# Mutating a minibinder against a Rid family hydrolase

The target was a Rid family hydrolase from Streptomycetaceae.

Target sequence: MTDITRIDPAELHPTSGYAHITVVEAGRTAHLAGQCPLDADEKLVGAGDLDAQIDQVVANALTALAAIGIGPERVVRSVVYVVGDRSEVLAGAWHRLAASPLAPALTTASTLLGVAALGYTGQLVEIDLTAALPG

Starting binder sequence: MKRGGSGGSEEEREELEELEDELLEMEEAVVEQMAENEDDPEKIRELVREFQELHAIRRELRRERKAL

Modelled complex:
Amino acid sequence: MTDITRIDPAELHPTSGYAHITVVEAGRTAHLAGQCPLDADEKLVGAGDLDAQIDQVVANALTALAAIGIGPERVVRSVVYVVGDRSEVLAGAWHRLAASPLAPALTTASTLLGVAALGYTGQLVEIDLTAALPG
Amino acid sequence: MKRGGSGGSEEEREELEELEDELLEMEEAVVEQMAENEDDPEKIRELVREFQELHAIRRELRRERKAL
Repeated sequence: MTDITRIDPAELHPTSGYAHITVVEAGRTAHLAGQCPLDADEKLVGAGDLDAQIDQVVANALTALAAIGIGPERVVRSVVYVVGDRSEVLAGAWHRLAASPLAPALTTASTLLGVAALGYTGQLVEIDLTAALPG
Repeated sequence: MKRGGSGGSEEEREELEELEDELLEMEEAVVEQMAENEDDPEKIRELVREFQELHAIRRELRRERKAL
């Protein structure tokens, strides 16, 4: 038995790659700050280009995880924020994340939300991750 | 391999897309190694640096493709 268990009750709808429930055994939990599409100098990467911003958020999330010695397979909860009010834009963002090197993080208990704005000017996407450190 | 006529930029765009896809596959392979090295934080940091190098190349190729 692994220390991270995914549960998808048969009574709930089938998912699109995420899990309804992620259960984590006792241990240390890492809470990442929301990862934004900024470079190391706090400048927006991909102004007006959601896909470029998604790619940068993926790179930043992987960098943050690596700083605490883990890869994306240790993520147990993901929240994805996308600026917009159209479901097809949100679905596109989800699909790009799910096809990226961060994909294992999206196989967990996940939430996908459209929002009116995010914290940095021009920011279109942000991802908030929680991870379980190995024992 | 390249053909004349109306296919110049479109062929170049397709070639860049193929290279971007190859780089993405390489990025994924590097990141998968992080799971295999959970007990070696220095190796994980090395792997993320390798990922970052590949990502930077793919980002530049995407920029070139979008400019065509």

All structures and binding effects here were computed rather than measured, so they may be mistaken.

## Along the binder's second helix

The first candidate put aspartate in place of the binder's Arg59, which probably left it binding far less tightly than the parent, meaning the best design so far. The arginine had only grazed the target's Val45 and Gln56, yet with aspartate the binder could not be placed reliably. Such light contacts hardly explain the loss, though a new negative charge may have been unwelcome near the target's Asp55.

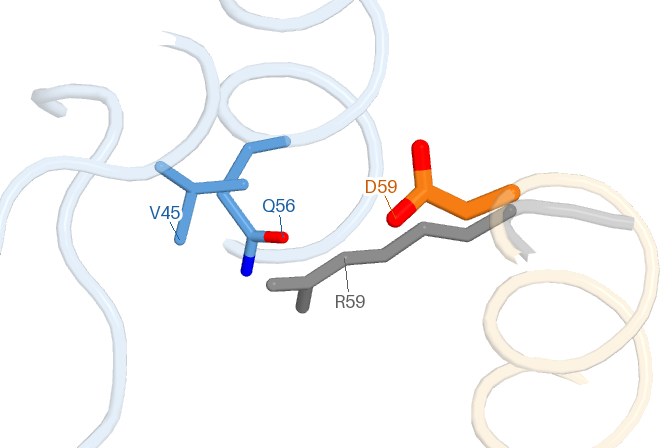
Aspartate (orange) in place of the binder's Arg59 (gray), laid onto the parent's pose, with target Val45 and Gln56 in blue. Here and below, any dashes link polar atoms that lie close in one sampled model; the text goes by what most predictions agree on, which may be fewer bonds.

The binder bearing asparagine in place of His55 was predicted to stick much worse than the parent. The histidine had rested against the target's Asp55 and Ala59, and the mutant had no dependable binding mode. Asparagine can still form hydrogen bonds, so I suspect that what it lacked was the broad, flat surface of a ring.

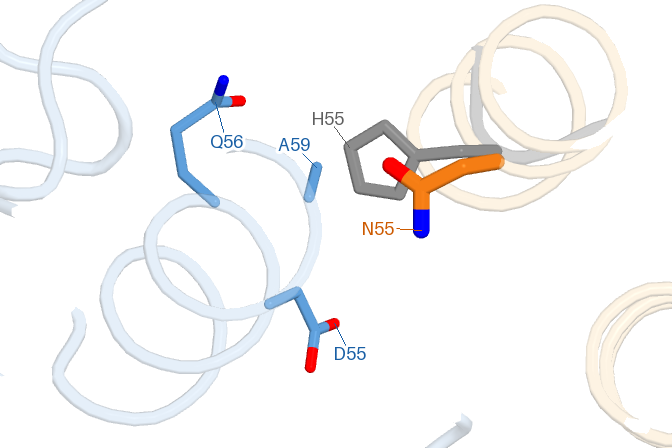
Asparagine in place of His55, overlaid on the parent's pose beside target Asp55, Gln56 and Ala59.

If I had to sum up the prediction for lysine in place of Arg45 plus leucine in place of Arg59, it'd be much worse. Both arginines had been peripheral, the first brushing the target's Ala66 and Ala67 and the second its Val45 and Gln56. No convincing complex emerged, and the effects of the two mutations could not be separated.

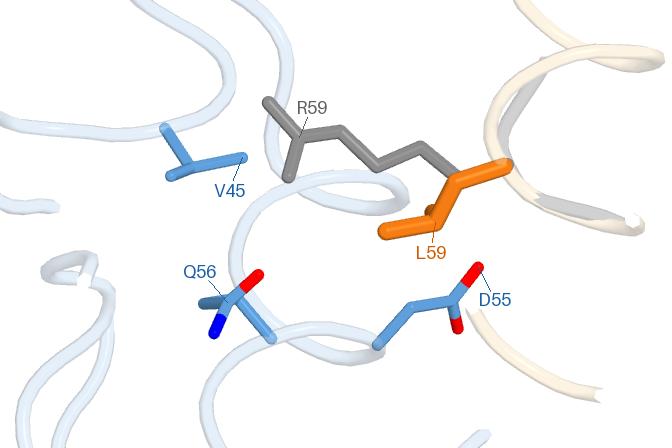
Leucine in place of Arg59, with target Val45, Asp55 and Gln56.

Tyrosine in place of Gln52, together with aspartate in place of Arg62, made for a far worse predicted binder. The glutamine had hydrogen-bonded to the target's Thr63, and the arginine had formed a salt bridge with its Asp49. The mutant's position was uncertain. Setting one aspartate opposite another could account for that, but so could the bulk of the tyrosine.

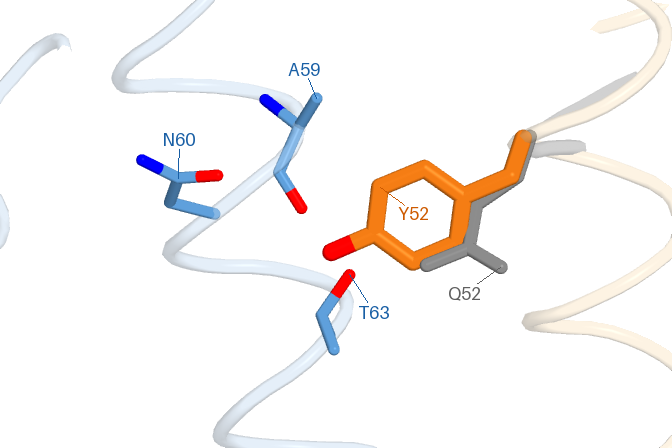
Tyrosine in place of Gln52, overlaid on the parent's pose near target Ala59, Asn60 and Thr63.

Threonine in place of Phe51 probably loosened the binder's grip a great deal. The phenyl ring had lain across a hydrophobic patch formed by the target's Ala59, Leu62 and Pro101, and without it no clear docking arrangement appeared. A short, partly polar side chain presumably could not cover that patch.

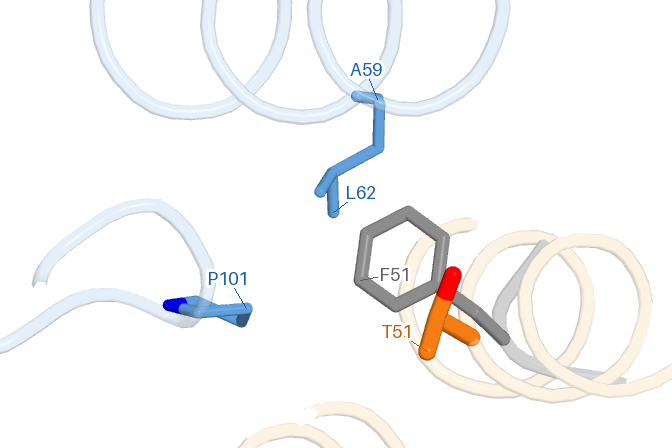
Threonine in place of Phe51, with target Ala59, Leu62 and Pro101.

With glutamate in place of Arg45, the binder was expected to hold on far worse than the parent. The arginine had merely skimmed the target's Ala66 and Ala67, but the mutant could not be positioned with confidence. The contacts don't explain this, although reversing the charge might have disturbed the electrostatics of an already glutamate-rich binder.

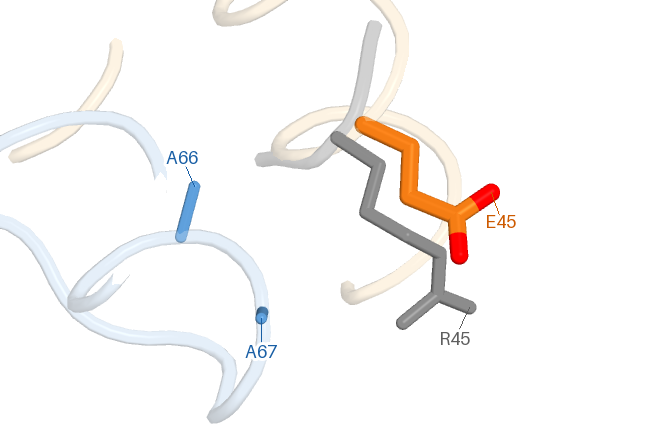
Glutamate in place of Arg45, with target Ala66 and Ala67.

My summary of the prediction for tryptophan in place of Phe51 would be much worse. Where phenylalanine had fitted against the target's Ala59, Leu62 and Pro101, tryptophan gave no trustworthy complex. Taken with the threonine result, this suggested a site that selects for size and shape, with too little room for a double ring.

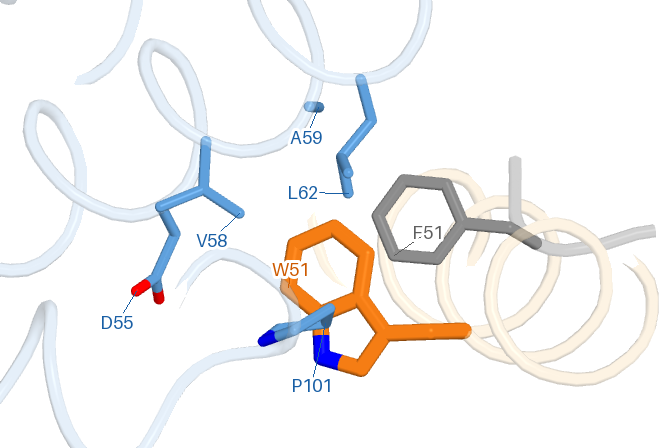
Tryptophan in place of Phe51, among target Asp55, Val58, Ala59, Leu62 and Pro101.

Valine in place of Ile44, combined with methionine in place of Arg62, made for a much poorer binder in the modelling. The isoleucine had nestled against the target's Ala66, Gly69 and Ile70, while the arginine had paired with its Asp49. This candidate found no well-defined orientation. It had both trimmed a hydrophobic side chain and removed a salt-bridging charge, and either could have been costly.

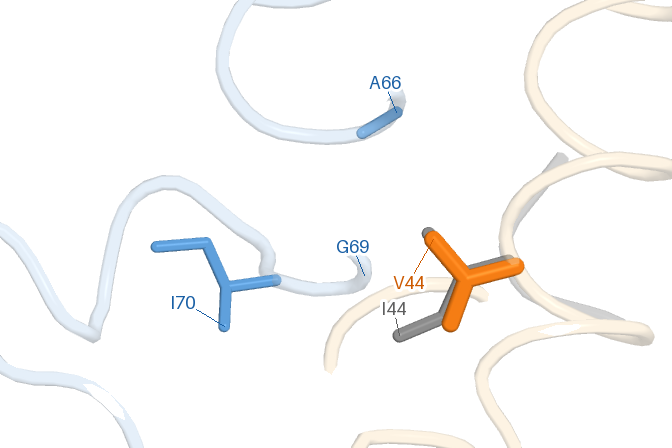
Valine in place of Ile44, with target Ala66, Gly69 and Ile70.

## Charged and polar positions across the interface

Arginine in place of Glu27, on the first helix, probably left the binder attached far more weakly. The glutamate had made only glancing contact with the target's Pro101, and the mutant's placement was unresolved. That contact offers no real explanation, so the charge may have mattered in some less direct way.

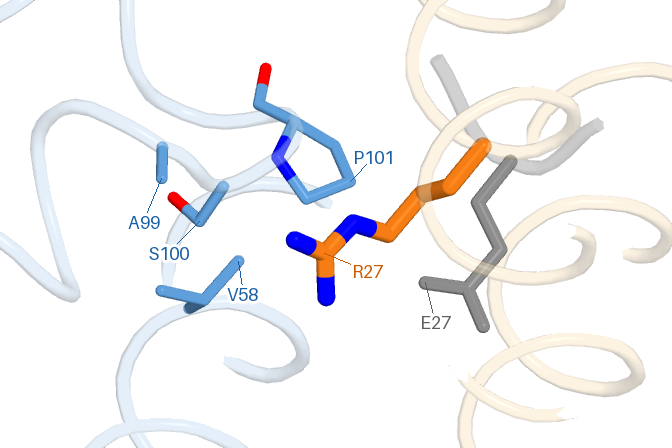
Arginine in place of Glu27, overlaid on the parent's pose near target Val58, Ala99, Ser100 and Pro101.

The candidate bearing methionine in place of Glu38 and isoleucine in place of His55 was predicted to stick much less well than the parent. From the loop between the helices, Glu38 had leaned on the target's Arg74 and formed a salt bridge with it, despite lying near the like-charged Glu73 of the target. His55 had covered the target's Asp55 and Ala59. No reliable complex remained, so any relief from repulsion was apparently outweighed by losing the salt bridge, the ring or both.

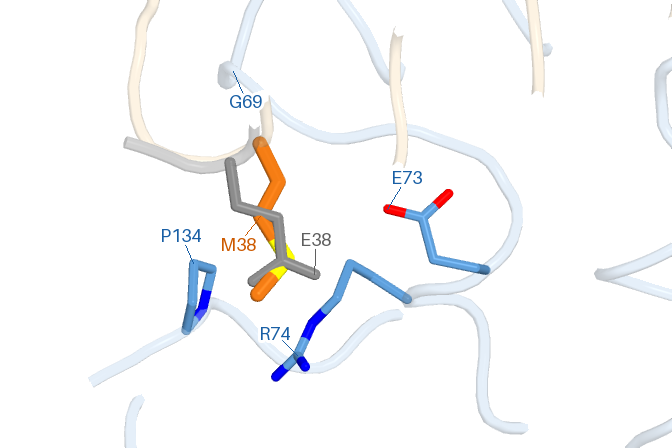
Methionine in place of Glu38, overlaid on the parent's pose with target Gly69, Glu73, Arg74 and Pro134.

For asparagine in place of Arg58, the computed verdict was far worse. This second-helix arginine had made a salt bridge to the target's Asp55 while sitting close to its positively charged Arg96. The asparagine version had no clear seat on the target. I inferred that the ion pair was worth more than the nearby repulsion cost.

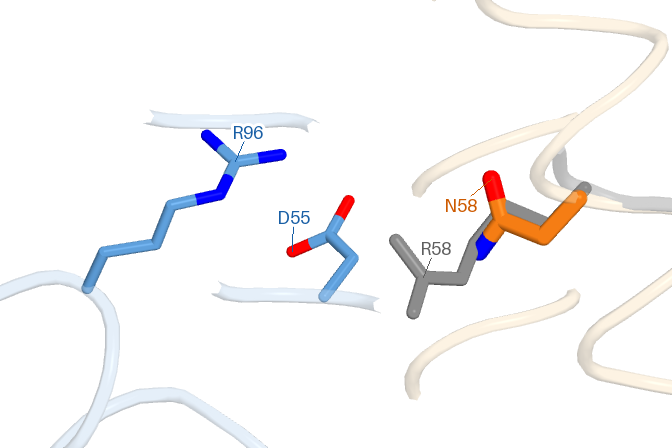
Asparagine in place of Arg58, overlaid on the parent's pose with target Asp55 and Arg96.

Lysine in place of Arg49, along with leucine in place of Gln52, made for a better predicted binder, and this candidate became the parent. Position 49 had no consistent contact with the target before or after. At position 52, a hydrogen bond to the target's Thr63 gave way to light contact with its Ala59 and Thr63.

Leucine favors helices and could have suited the methyl groups of those two residues, but neither mutation was tried alone, so the credit stayed with the pair. The hydrogen bond, at least, appeared dispensable.

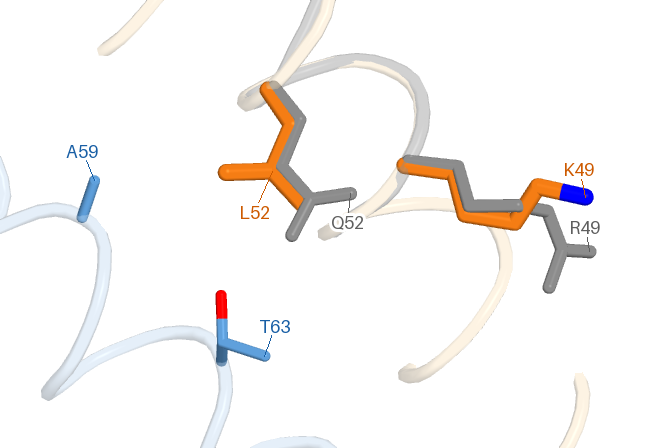
Leucine in place of Gln52 and lysine in place of Arg49, with target Ala59 and Thr63.

Phenylalanine in place of His55 probably left the binder holding the target more tightly, and it was carried forward. In the parent, the histidine had lain against the target's Asp55 and Ala59 and hydrogen-bonded to the backbone of that aspartate. Phenylalanine gave up the bond, kept both packing contacts and reached the target's Gln56 as well. Elsewhere, the binder's Val48 lost contact with the target's Leu62.

Read alongside the asparagine result, this suggested that a ring covering the target's helix mattered more here than hydrogen bonding did.

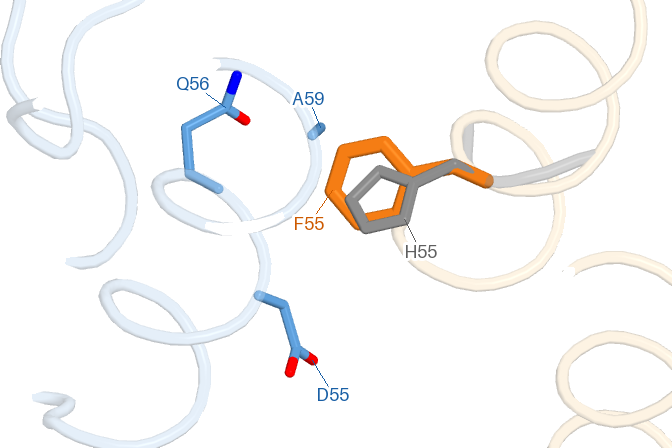
Phenylalanine in place of His55, with target Asp55, Gln56 and Ala59.

## The first helix and the target's loops

The binder bearing valine in place of Met34 was expected to stick worse than the parent. Methionine had pressed against the target's Gly71, whereas valine only brushed that glycine and the adjacent Pro72 and Glu73. The binder gained contacts from Glu38, Pro41 and Val48 to the target's Glu73, Gly69 and Leu62, respectively. However, its Leu24 came away from the target's Pro101, and its Ala35 from the target's Glu73.

Glycine leaves the backbone exposed, and a long, flexible methionine can lie along it. Valine presumably lacked the reach, and the first helix seemed less well seated as a result.

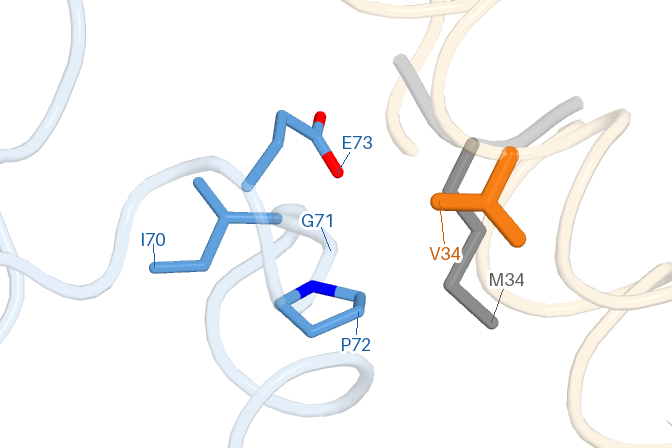
Valine in place of Met34, with target Ile70, Gly71, Pro72 and Glu73.

If I had to sum up the prediction for isoleucine in place of Glu28 in a word, it'd be better, and the mutation joined the parent. Glutamate had rested on the target's Pro101 alone, while isoleucine covered both that proline and the neighboring Ser100. The binder's Val48 also regained the target's Leu62. A proline ring offers a carboxylate nothing to pair with, so a hydrophobic side chain was plausibly the more natural partner.

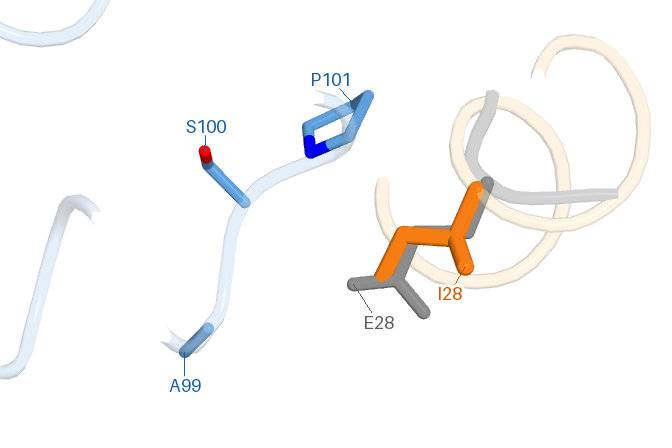
Isoleucine in place of Glu28, with target Ala99, Ser100 and Pro101.

## The second helix and Met34

Against the target, tryptophan in place of Arg58 made for a far worse modelled binder. Tryptophan still lay against the target's Asp55, but the salt bridge to it was gone, as was the like-charge encounter with the target's Arg96. A new salt bridge from the binder's Lys66 to the target's Asp49 did not make up the difference. Like the asparagine result, this pointed to a need for positive charge at position 58.

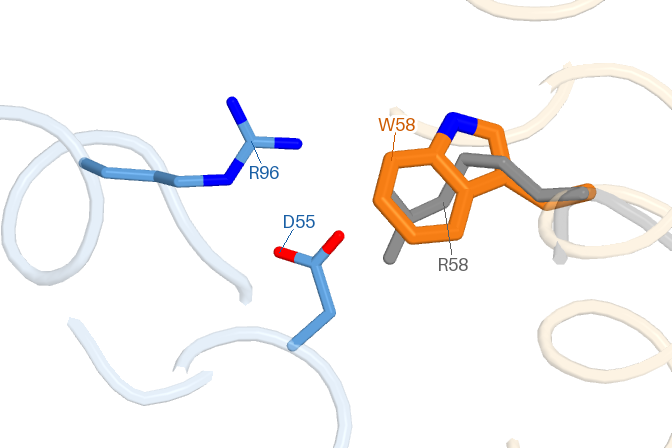
Tryptophan in place of Arg58, with target Asp55 and Arg96.

Glutamate in place of Met34, paired with isoleucine in place of Phe55, probably weakened binding severely. The methionine had covered the target's Gly71, and the phenylalanine its Asp55, Gln56 and Ala59. With both gone, no credible arrangement emerged. Glutamate may have been repelled by the target's Glu73, and isoleucine may have been a poor substitute for a flat ring, but neither was tested by itself.

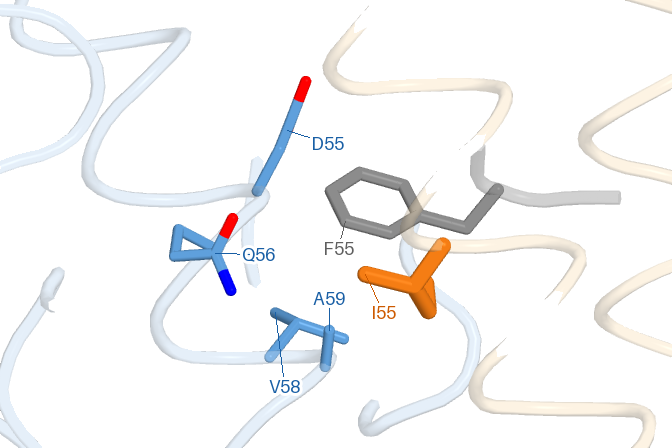
Isoleucine in place of Phe55, overlaid on the parent's pose with target Asp55, Gln56, Val58 and Ala59.

The binder bearing methionine in place of Arg45 was predicted to stick about as well as the parent, and the mutation was not kept. Methionine settled against the target's Ala66, which arginine had only grazed, without an evident benefit. The position therefore did not seem to need a positive charge, and the earlier trouble with glutamate more likely came from adding a negative one.

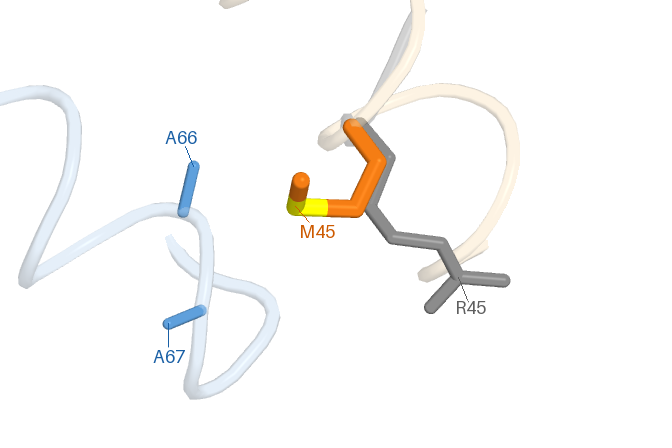
Methionine in place of Arg45, with target Ala66 and Ala67.

For proline in place of Arg58 plus alanine in place of Lys66, the prediction came down to much worse. Neither new residue kept a steady contact, whereas the arginine had paired with the target's Asp55 and the lysine had skimmed its Asp49. The binder's Arg59 took over the salt bridge to Asp55 but lost its hydrogen bond to the target's Gln56. The binder's Arg62 lost its bridge to Asp49 and was no longer near the target's Arg96.

Proline tends to kink a helix, which could explain this rearrangement, although the alanine may have contributed.

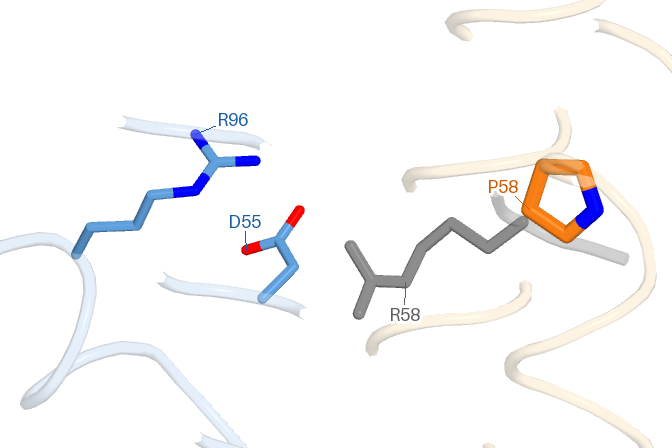
Proline in place of Arg58, with target Asp55 and Arg96.

## The whole interface

The best design overall carried isoleucine in place of Glu28, lysine in place of Arg49, leucine in place of Gln52 and phenylalanine in place of His55. It was predicted to bind far better than the starting design, and its interface was modelled with confidence.

Final binder sequence: MKRGGSGGSEEEREELEELEDELLEMEIAVVEQMAENEDDPEKIRELVKEFLELFAIRRELRRERKAL

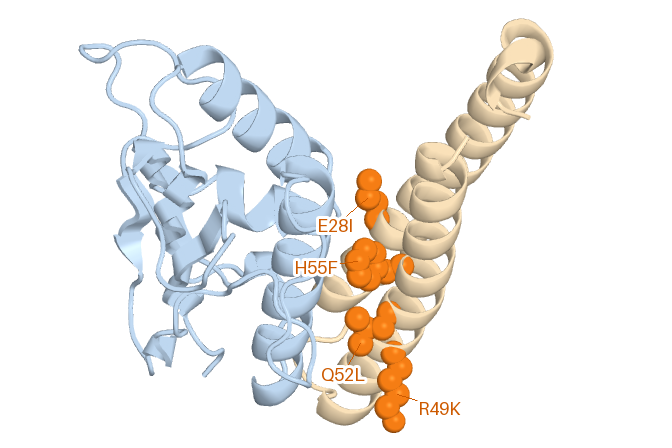
The final complex, with the target in pale blue, the binder in pale orange and the side chains that differ from the start as orange spheres.

The predictions favored a hydrophobic center built from both binder helices. On the first, Leu24, Ile28 and Val31 gathered around the target's Pro101, while the long Met34 reached the target's Gly71. On the second, Ile44 and Val48 met the surface around the target's Ala66, and Phe51 spanned its Ala59, Leu62 and Pro101. Phenylalanine was the best residue tried at binder positions 51 and 55, and leucine at 52 was favored in combination with lysine at 49.

Around that center, they favored keeping the charged partners: the binder's Glu38, Arg58 and Arg62 opposite the target's Arg74, Asp55 and Asp49, respectively, with the binder's Arg59 hydrogen-bonded to the target's Gln56. The evidence was strongest for Arg58, since Glu38 and Arg62 were only changed alongside other residues.

In the binder, the predictions argued against a much smaller or larger residue at 51, a small polar one at 55, a short one at 34 and an uncharged one at 58. They also disfavored charge reversals at 27, 45 and 59, even though those side chains had scarcely met the target in the starting design.